# Substitutions in a minibinder against an Asp23/Gls24 family protein

The starting design was a helical minibinder of 94 residues, modelled against an Asp23/Gls24 family envelope stress response protein from Chloroflexota. Every structure and outcome described here was computed, and none was measured.

Target sequence: MGVVQGKVTIAPLVLTTIVKQTTLDQRGVRRLAPIPPRMRSLRAGATIEDGIAIMVGEQGVQVEVHVVADNDSNMLKLGSTLQAEITRALEEMVGMPVVTVDVYIDDVAMPGADSANAS

Starting design: EELTEEEILETYESLKSLVQLYKRRVKRKRRKSKRAKLRILRLFVKVLFEFMSKFVDGEDIEKFLPEPNETIEELFERLDEMFEFEEEELEELQ

Computed backbone of the complex, before any changes:
């Protein structure tokens, strides 16, 4: 079931993919983290893909994104940046109002700890 | 998890429509810099490619990559022809 915006029906997978690509483009994000199983059951009705959950309601879009951050990042600033950039992408690309963007930094990667080689 | 052919075509049409709407909004605003516009259009292409990689397996994925100097309109025109051909084949099987 799609979401209608003006004359366009928007497939929910488009929304999750926009959020994914925007998130991975940000400096300080090492990777997406999976949504914990307990939180998945609390998100009935949401579209869930990778570390992203999206709920489309009458007032707009609600987004949850789970990331693993680099250890040299300011976590508060990273969270704020992700909120701003995800909101901008959805509003500019889709034209939908964004109600909330909740950012969860589930883990912090140490330099070189989870990557033996950088090629 | 697995997408039906109908969901794939619906998603493709959604992306196409969104690009057209975005281009119209940016044209009217005039405040958007060329760099900001290109950033959003590149994001549309990344989203399209991510989606198509779930639909096309193996060696055929390269057909969905933008060619050098190809505009986003030319890309969609080329992809429309590829989807039209596949739709005709499915109808013949039924």
């Amino acid at each position: 079931m799609g979401v209608v915006q003006g004359k366009v029906t928007i497939a929910p997978l488009v929304l999750t993919t926009i959020v994914k690509q925007t998130t991975l483009d940000q400096r300080g994000v090492r990777r997406l983290a999976p949504i914990p199983p307990r939180m998945r059951s609390l998100r009935a009705g949401a579209t869930i893909e990778d570390g992203i959950a999206i709920m489309v309601g009458e007032q707009g879009v609600q987004v949850e994104v789970h990331v693993v951050a680099d250890n040299d990042s300011n976590m508060l600033k990273l969270g704020s940046t992700l909120q701003a950039e995800i909101t901008r992408a959805l509003e500019e690309m889709v034209g939908m109002p964004v109600v909330t963007v909740d950012v969860y930094i589930d883990d912090v990667a140490m330099p070189g700890a989870d990557s033996a080689n950088a090629s | 998890e697995e997408l039906t052919e109908e969901e794939i075509l619906e998603t493709y049409e959604s992306l196409k429509s969104l690009v057209q709407l975005y281009k119209r909004r940016v044209k009217r605003k005039r405040r958007k810099s060329k760099r900001a516009k290109l950033r959003i259009l590149r994001l549309f292409v990344k989203v399209l490619f991510e989606f198509m990689s779930k639909f096309v397996d193996g060696e055929d994925i390269e057909k969905f990559l933008p060619e050098p100097n190809e505009t986003i309109e030319e890309l969609f025109e080329r992809l429309d022809e590829m989807f039209e051909f596949e739709e005709e084949e499915l109808e013949e099987l039924q």

Two binder helices formed most of the interface. Helix 1 laid L15 and L18 against the target's nonpolar I10, V14 and V94, while its S14 and R25 made hydrogen bonds to the target backbone. Helix 2 covered target M93 with L43 and F44, and its K46, E50 and K54 formed salt bridges with target D25, K20 and E49, respectively.

Each variant was built on the best design so far, called the reference, and compared with it. Substitutions were carried forward only when a variant became the new reference.

## 1. Position 50

Substituting E to Q at position 50 was predicted to be tolerated, without a gain. The neutral amide still lay against target T17 but gave up the salt bridge to K20. Contacts elsewhere were both gained and lost, so the bridge's own contribution remained unclear.

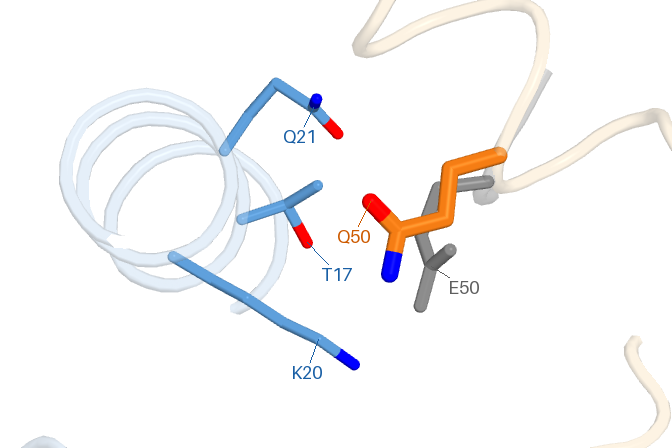
E to Q at position 50 beside target T17, K20 and Q21, with the old side chain gray, the new one orange and target residues blue. Each close-up shows one of several predicted models, with close polar atoms joined by dashes; a bond that most other predictions lack is treated as absent in the text.

## 2. Position 14

Changing S to Q at position 14 gave a predicted gain, and this variant became the reference. Serine in helix 1 had hydrogen-bonded to the backbone of target T9. Glutamine kept that bond, added another to the backbone of target A11 and rested against I10. Its longer reach probably suited this loop, whose backbone offered partners for an amide.

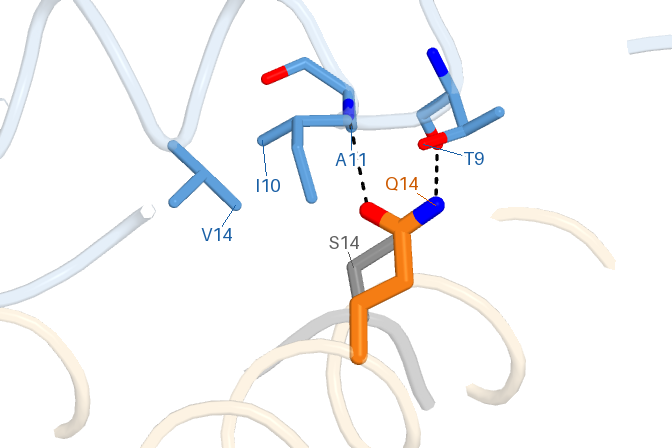
S to Q at position 14, with target T9, I10, A11 and V14.

## 3. Position 51

With F to M at position 51, predicted affinity was essentially unchanged, and F51 stayed. Both side chains touched target L13 from helix 2, suggesting that this nonpolar contact did not require an aromatic ring.

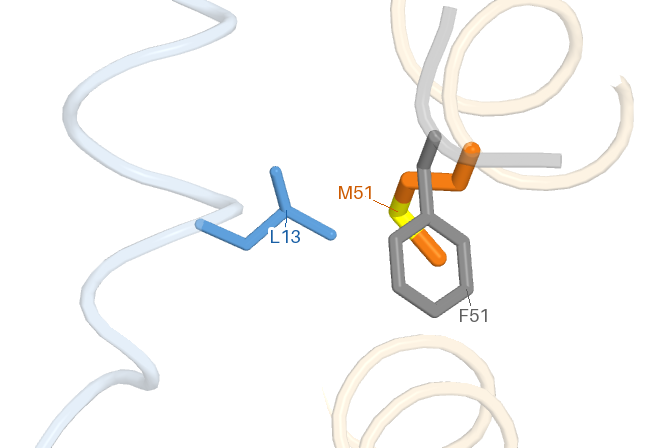
F to M at position 51, beside target L13.

## 4. Positions 15, 18 and 44

Together, L to G at position 15, L to F at position 18 and F to Y at position 44 were predicted to destabilize the complex greatly. The original residues had covered target V14, I10, V94 and M93, and the variant could not be placed reliably. Glycine removes a side chain and tends to weaken helices, although either new ring might also have fitted poorly.

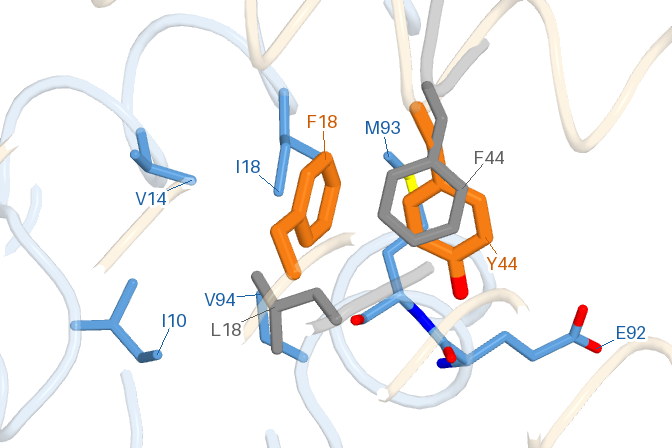
L to F at position 18 and F to Y at position 44, overlaid on the reference pose near target I10, V14, M93 and V94.

## 5. Positions 43 and 54

Pairing L to E at position 43 with K to Q at position 54 produced a large predicted loss. Binder L43 had rested on target Q21 and M93, and binder K54 had paired with target E49. No dependable binding arrangement emerged, plausibly because one substitution put a charge against methionine while the other removed a salt bridge.

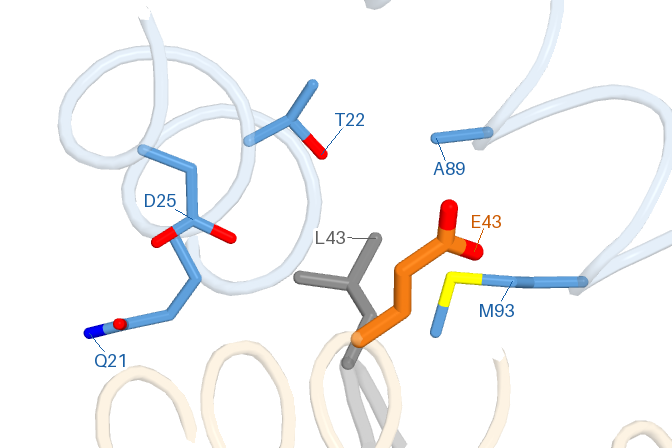
L to E at position 43, overlaid on the reference pose near target Q21, D25 and M93.

## 6. Positions 15, 25 and 43

The combination of L to V at position 15, R to T at position 25 and L to V at position 43 was predicted to be severely damaging. The leucines had touched target V14, Q21 and M93, and the arginine had bonded to the backbone of target E92. The variant's placement was uncertain. Shorter, beta-branched residues may have sacrificed both reach and helix stability.

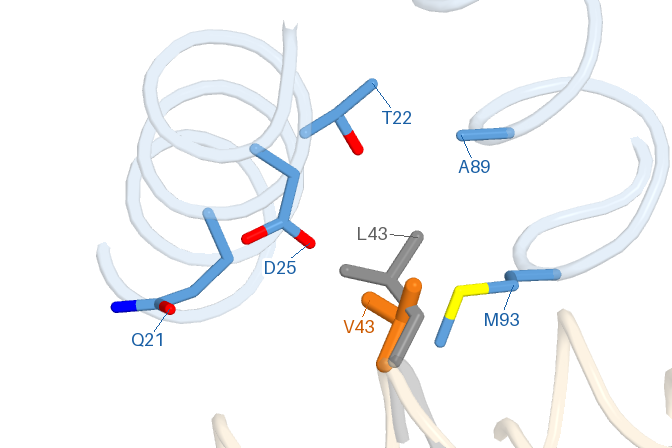
L to V at position 43, with target Q21, T22 and M93.

## 7. Positions 35 and 44

Introducing R to A at position 35 and F to W at position 44 was predicted to stabilize the complex greatly, and both entered the reference. Position 35 had no lasting target contact before or after. Tryptophan lay on target M93, as phenylalanine had, while the salt bridge from binder K54 to target E49 disappeared. The broader ring may have covered methionine better, and alanine may have favored helix 2, but neither substitution was tested alone.

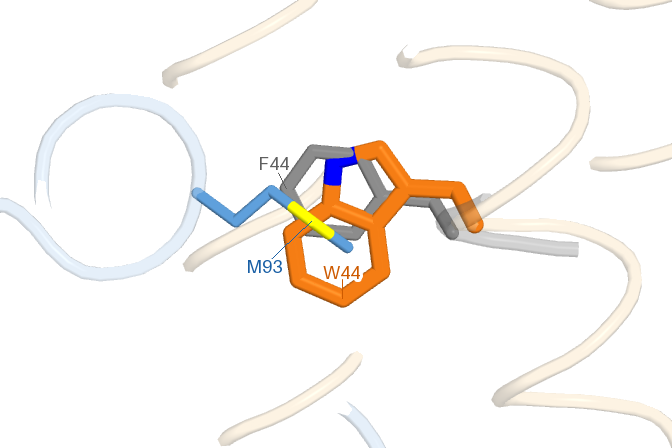
F to W at position 44, beside target M93.

## 8. Positions 25, 43 and 46

With R to S at position 25, L to M at position 43 and K to P at position 46, predicted affinity decreased sharply. The replaced residues had engaged target E92, Q21, T22, M93 and D25, and no convincing pose remained. Proline could have distorted helix 2 besides removing the salt bridge to target D25, though its share of the loss was unknown.

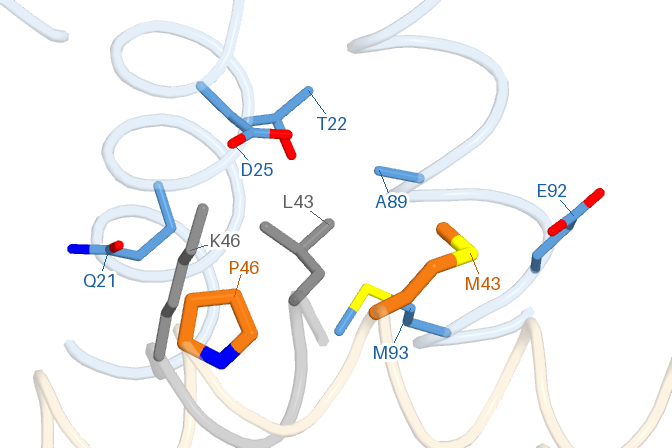
L to M at position 43 and K to P at position 46, with target Q21, T22, D25 and M93.

## 9. Position 21

The predicted effect of L to R at position 21 was strongly negative. This helix 1 leucine had no persistent target contact in the reference, and arginine only grazed target V94. Binder L3, Q14 and I40 each lost a packing contact. A charge near the nonpolar patch may have shifted the binder, but the local contacts explained little.

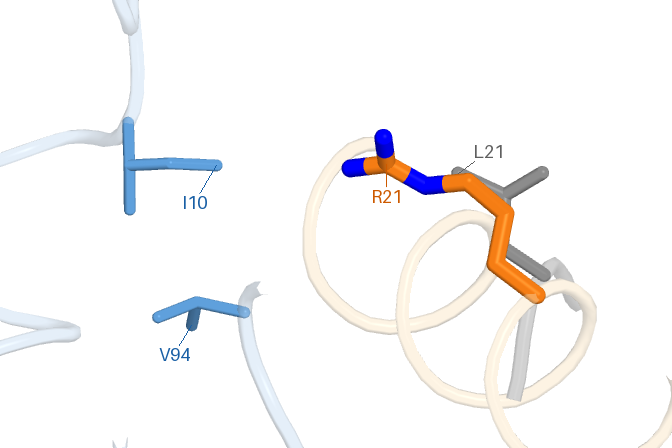
L to R at position 21, with target I10 and V94.

## 10. Positions 11 and 40

Combining T to W at position 11 with I to N at position 40 brought a large predicted loss. Threonine had just brushed target A11, L13 and V14, while isoleucine had leaned on target E92 and M93. The variant had no well-defined placement, so crowding by tryptophan and loss of nonpolar packing with asparagine both remained possible causes.

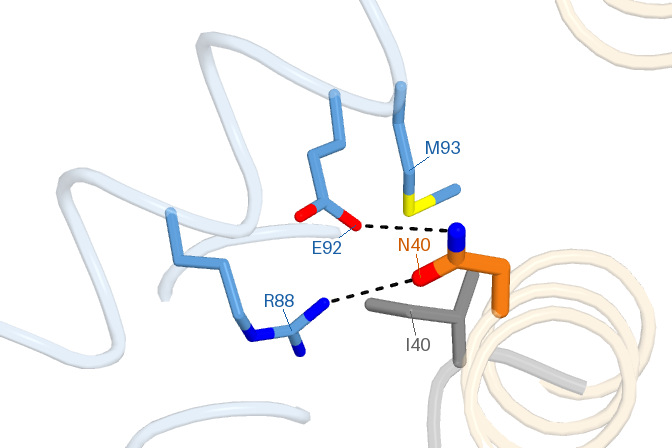
I to N at position 40, with target R88, E92 and M93.

## 11. Positions 18, 25 and 39

Substituting L to Y at position 18 and R to Q at positions 25 and 39 was predicted to be highly damaging. Removing binder R39 might have eased repulsion from target R88, yet no reliable pose was found. Any relief was perhaps outweighed by placing a bulky, hydroxyl-bearing ring against target V94, or by shortening the side chain that reached the backbone of target E92.

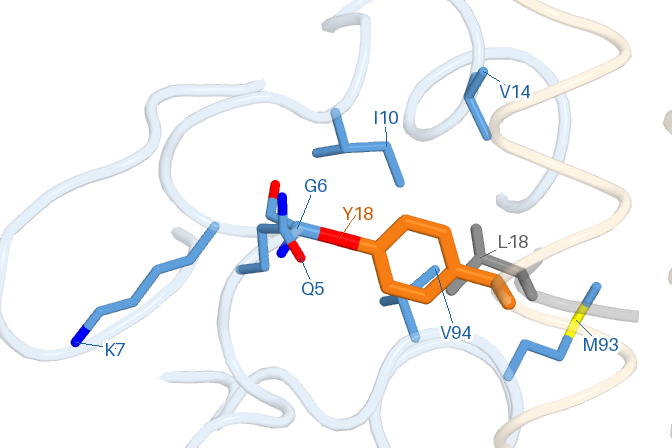
L to Y at position 18, with target I10, V14, M93 and V94.

## 12. Positions 18, 40 and 46

Predicted affinity decreased steeply with L to F at position 18, I to L at position 40 and K to G at position 46. The old side chains had met target V94, E92, M93, Q21 and D25, but the new contacts could not be established. Glycine necessarily forfeited the salt bridge. An aromatic residue at position 18 again accompanied a loss, without being isolated as its cause.

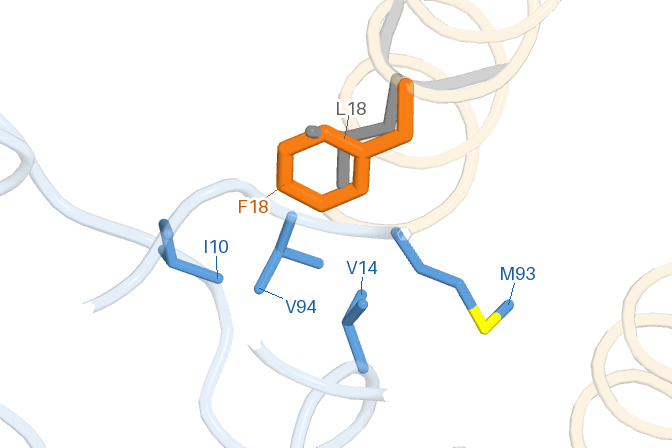
L to F at position 18, with target I10, V14, M93 and V94.

## 13. Position 14

On its own, Q to I at position 14 was predicted to destabilize the complex severely. Glutamine had bonded to the backbone of target T9 and A11, whereas isoleucine held no consistent target contact. Its side chain cannot form hydrogen bonds, which supported the inference that this loop needed a polar partner.

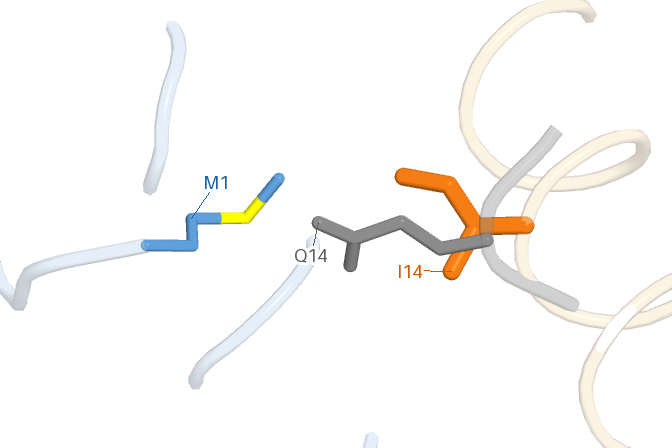
Q to I at position 14, with the old binder overlaid on the new pose and target M1 drawn.

## 14. Positions 14 and 50

Joining Q to E at position 14 with E to H at position 50 had a strongly negative predicted effect. The binding geometry was unresolved. Glutamate lacks glutamine's ability to donate hydrogen bonds to the target loop, and histidine, being mostly neutral, would probably have lost the salt bridge to target K20.

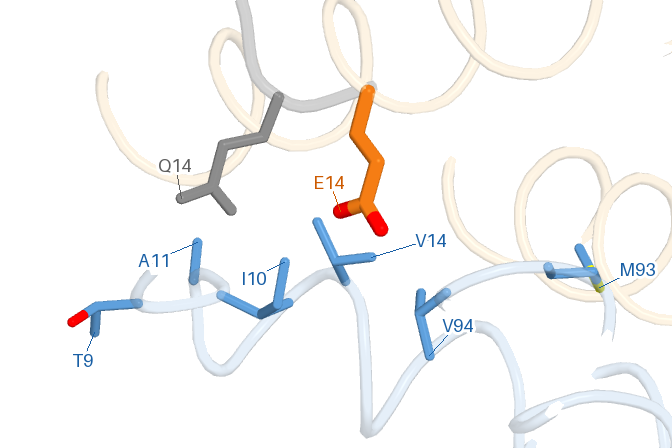
Q to E at position 14, overlaid on the reference pose near target T9, I10 and A11.

## 15. Positions 15, 50 and 87

The set of L to F at position 15, E to D at position 50 and E to K at position 87 was predicted to be advantageous, and all three joined the reference. Phenylalanine kept the contact with target V14 using a larger surface. Aspartate preserved the salt bridge to target K20 and hydrogen bond to Q21, and added packing against Q21. Position 87, in helix 4, made no sustained target contact either way. A closer fit was plausible, but no single substitution could be credited.

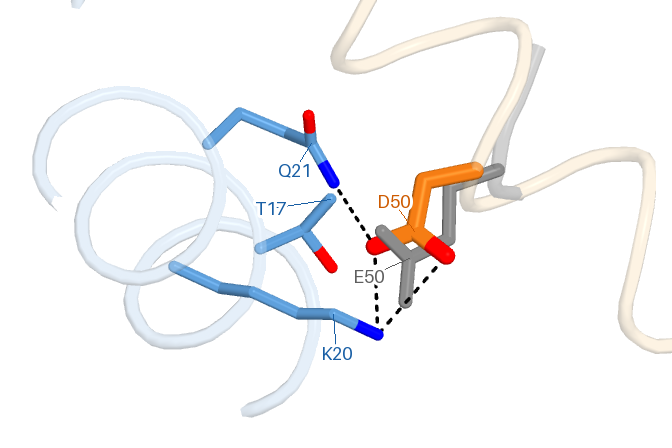
E to D at position 50, with target T17, K20 and Q21.

## 16. Position 54

Changing K to F at position 54 caused a large predicted loss. Phenylalanine still touched target L13 but could not pair with E49, and binder L3 and T11 lost their hold on target L13. Lysine's salt bridge and flexibility apparently outweighed its closeness to the positively charged target K20.

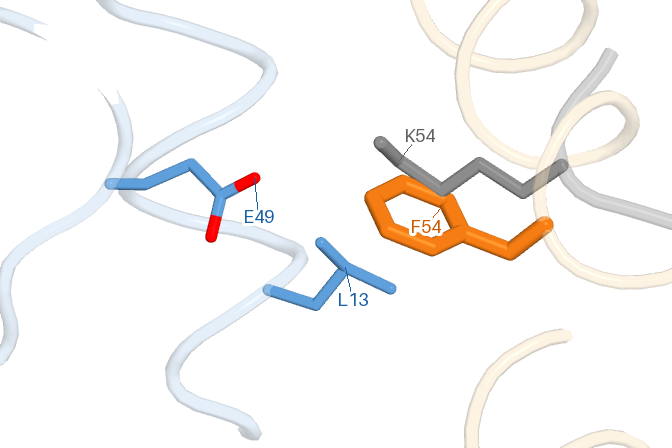
K to F at position 54, with target L13 and E49.

## 17. Position 46

With K to Q at position 46, predicted affinity decreased greatly. Lysine had lain along target Q21 and D25 and formed a salt bridge with the latter. Glutamine made only a hydrogen bond to target D25, which seemed a poor replacement for charge and packing together.

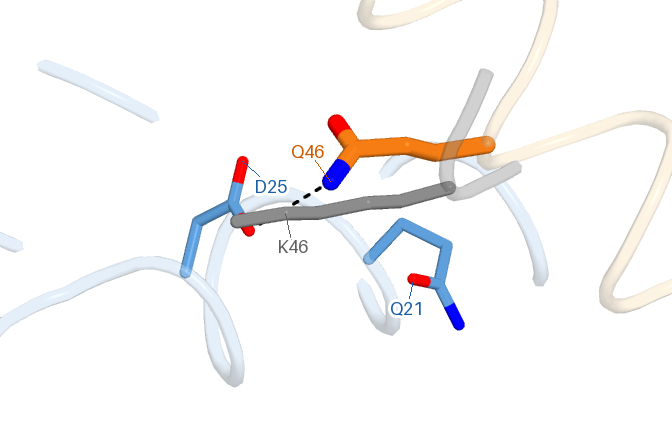
K to Q at position 46, with target Q21 and D25.

## 18. Positions 1 and 25

Making E to Q at position 1 and R to N at position 25 was predicted to be very damaging. No trustworthy pose resulted. The terminal glutamate had scarcely reached target E49, so loss of arginine's bond to the backbone of target E92 was the likelier, though unproven, cause.

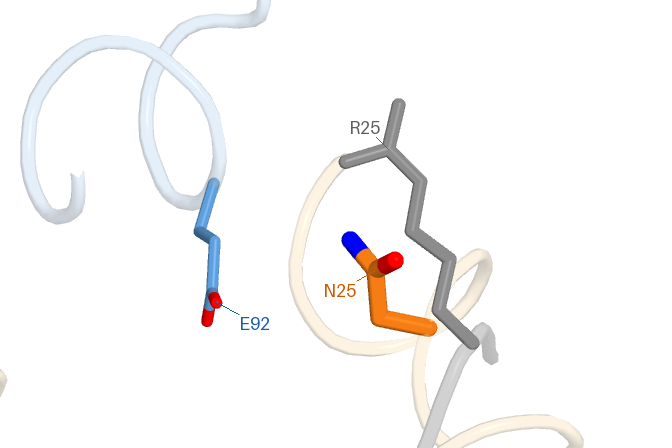
R to N at position 25, overlaid on the reference pose beside target E92.

## 19. Position 46

Substituting K to N at position 46 was predicted to destabilize the complex greatly. Asparagine merely skimmed target Q21 and lost lysine's contact with target D25. As with glutamine, the result suggested a need for a long, positively charged side chain.

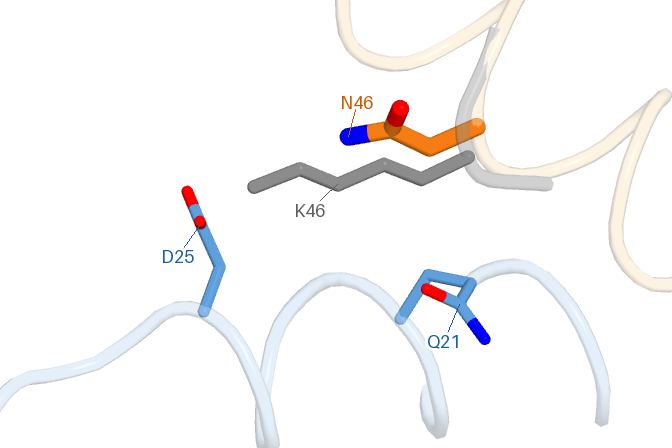
K to N at position 46, with target Q21 and D25.

## The resulting design and the target's preferences

Variant 15 was the best design overall, with a large predicted gain over the start and a confidently modelled interface. It carried the new residues Q14, F15, A35, W44, D50 and K87.

Final design: EELTEEEILETYEQFKSLVQLYKRRVKRKRRKSKAAKLRILRLWVKVLFDFMSKFVDGEDIEKFLPEPNETIEELFERLDEMFEFEKEELEELQ

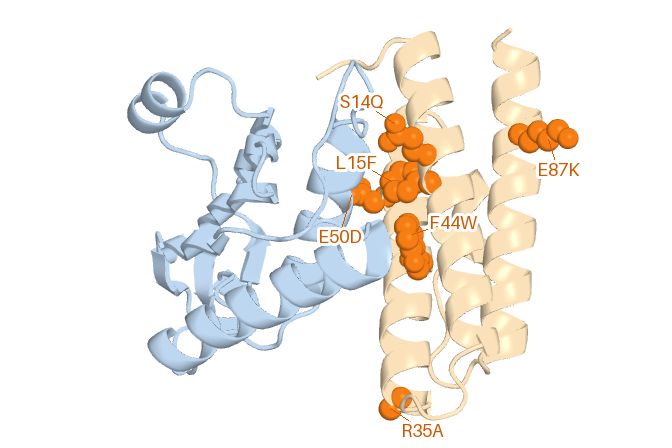
The whole final complex, with the target pale blue, the binder pale orange and side chains that differ from the start as orange spheres.

The predictions favored a nonpolar center, with binder F15 on target V14, L18 on target V94, V47 on target T17 and I18, and binder I40, L43 and W44 around target M93. Either phenylalanine or methionine served at position 51 against target L13.

Around that center, they favored polar side chains matched to specific partners. Single substitutions supported glutamine at position 14 for the target loop's backbone, and lysine at positions 46 and 54 near target D25 and E49. Support for binder R25 and D50, as for F15 and W44, came only from combined substitutions.

The predictions argued against neutral amides at position 46, isoleucine at 14, arginine at 21 and phenylalanine at 54. With less certainty, they also discouraged aromatic residues at 18, polar residues at 40 or 43, shorter side chains at 25, and glycine or proline within the contacting helices.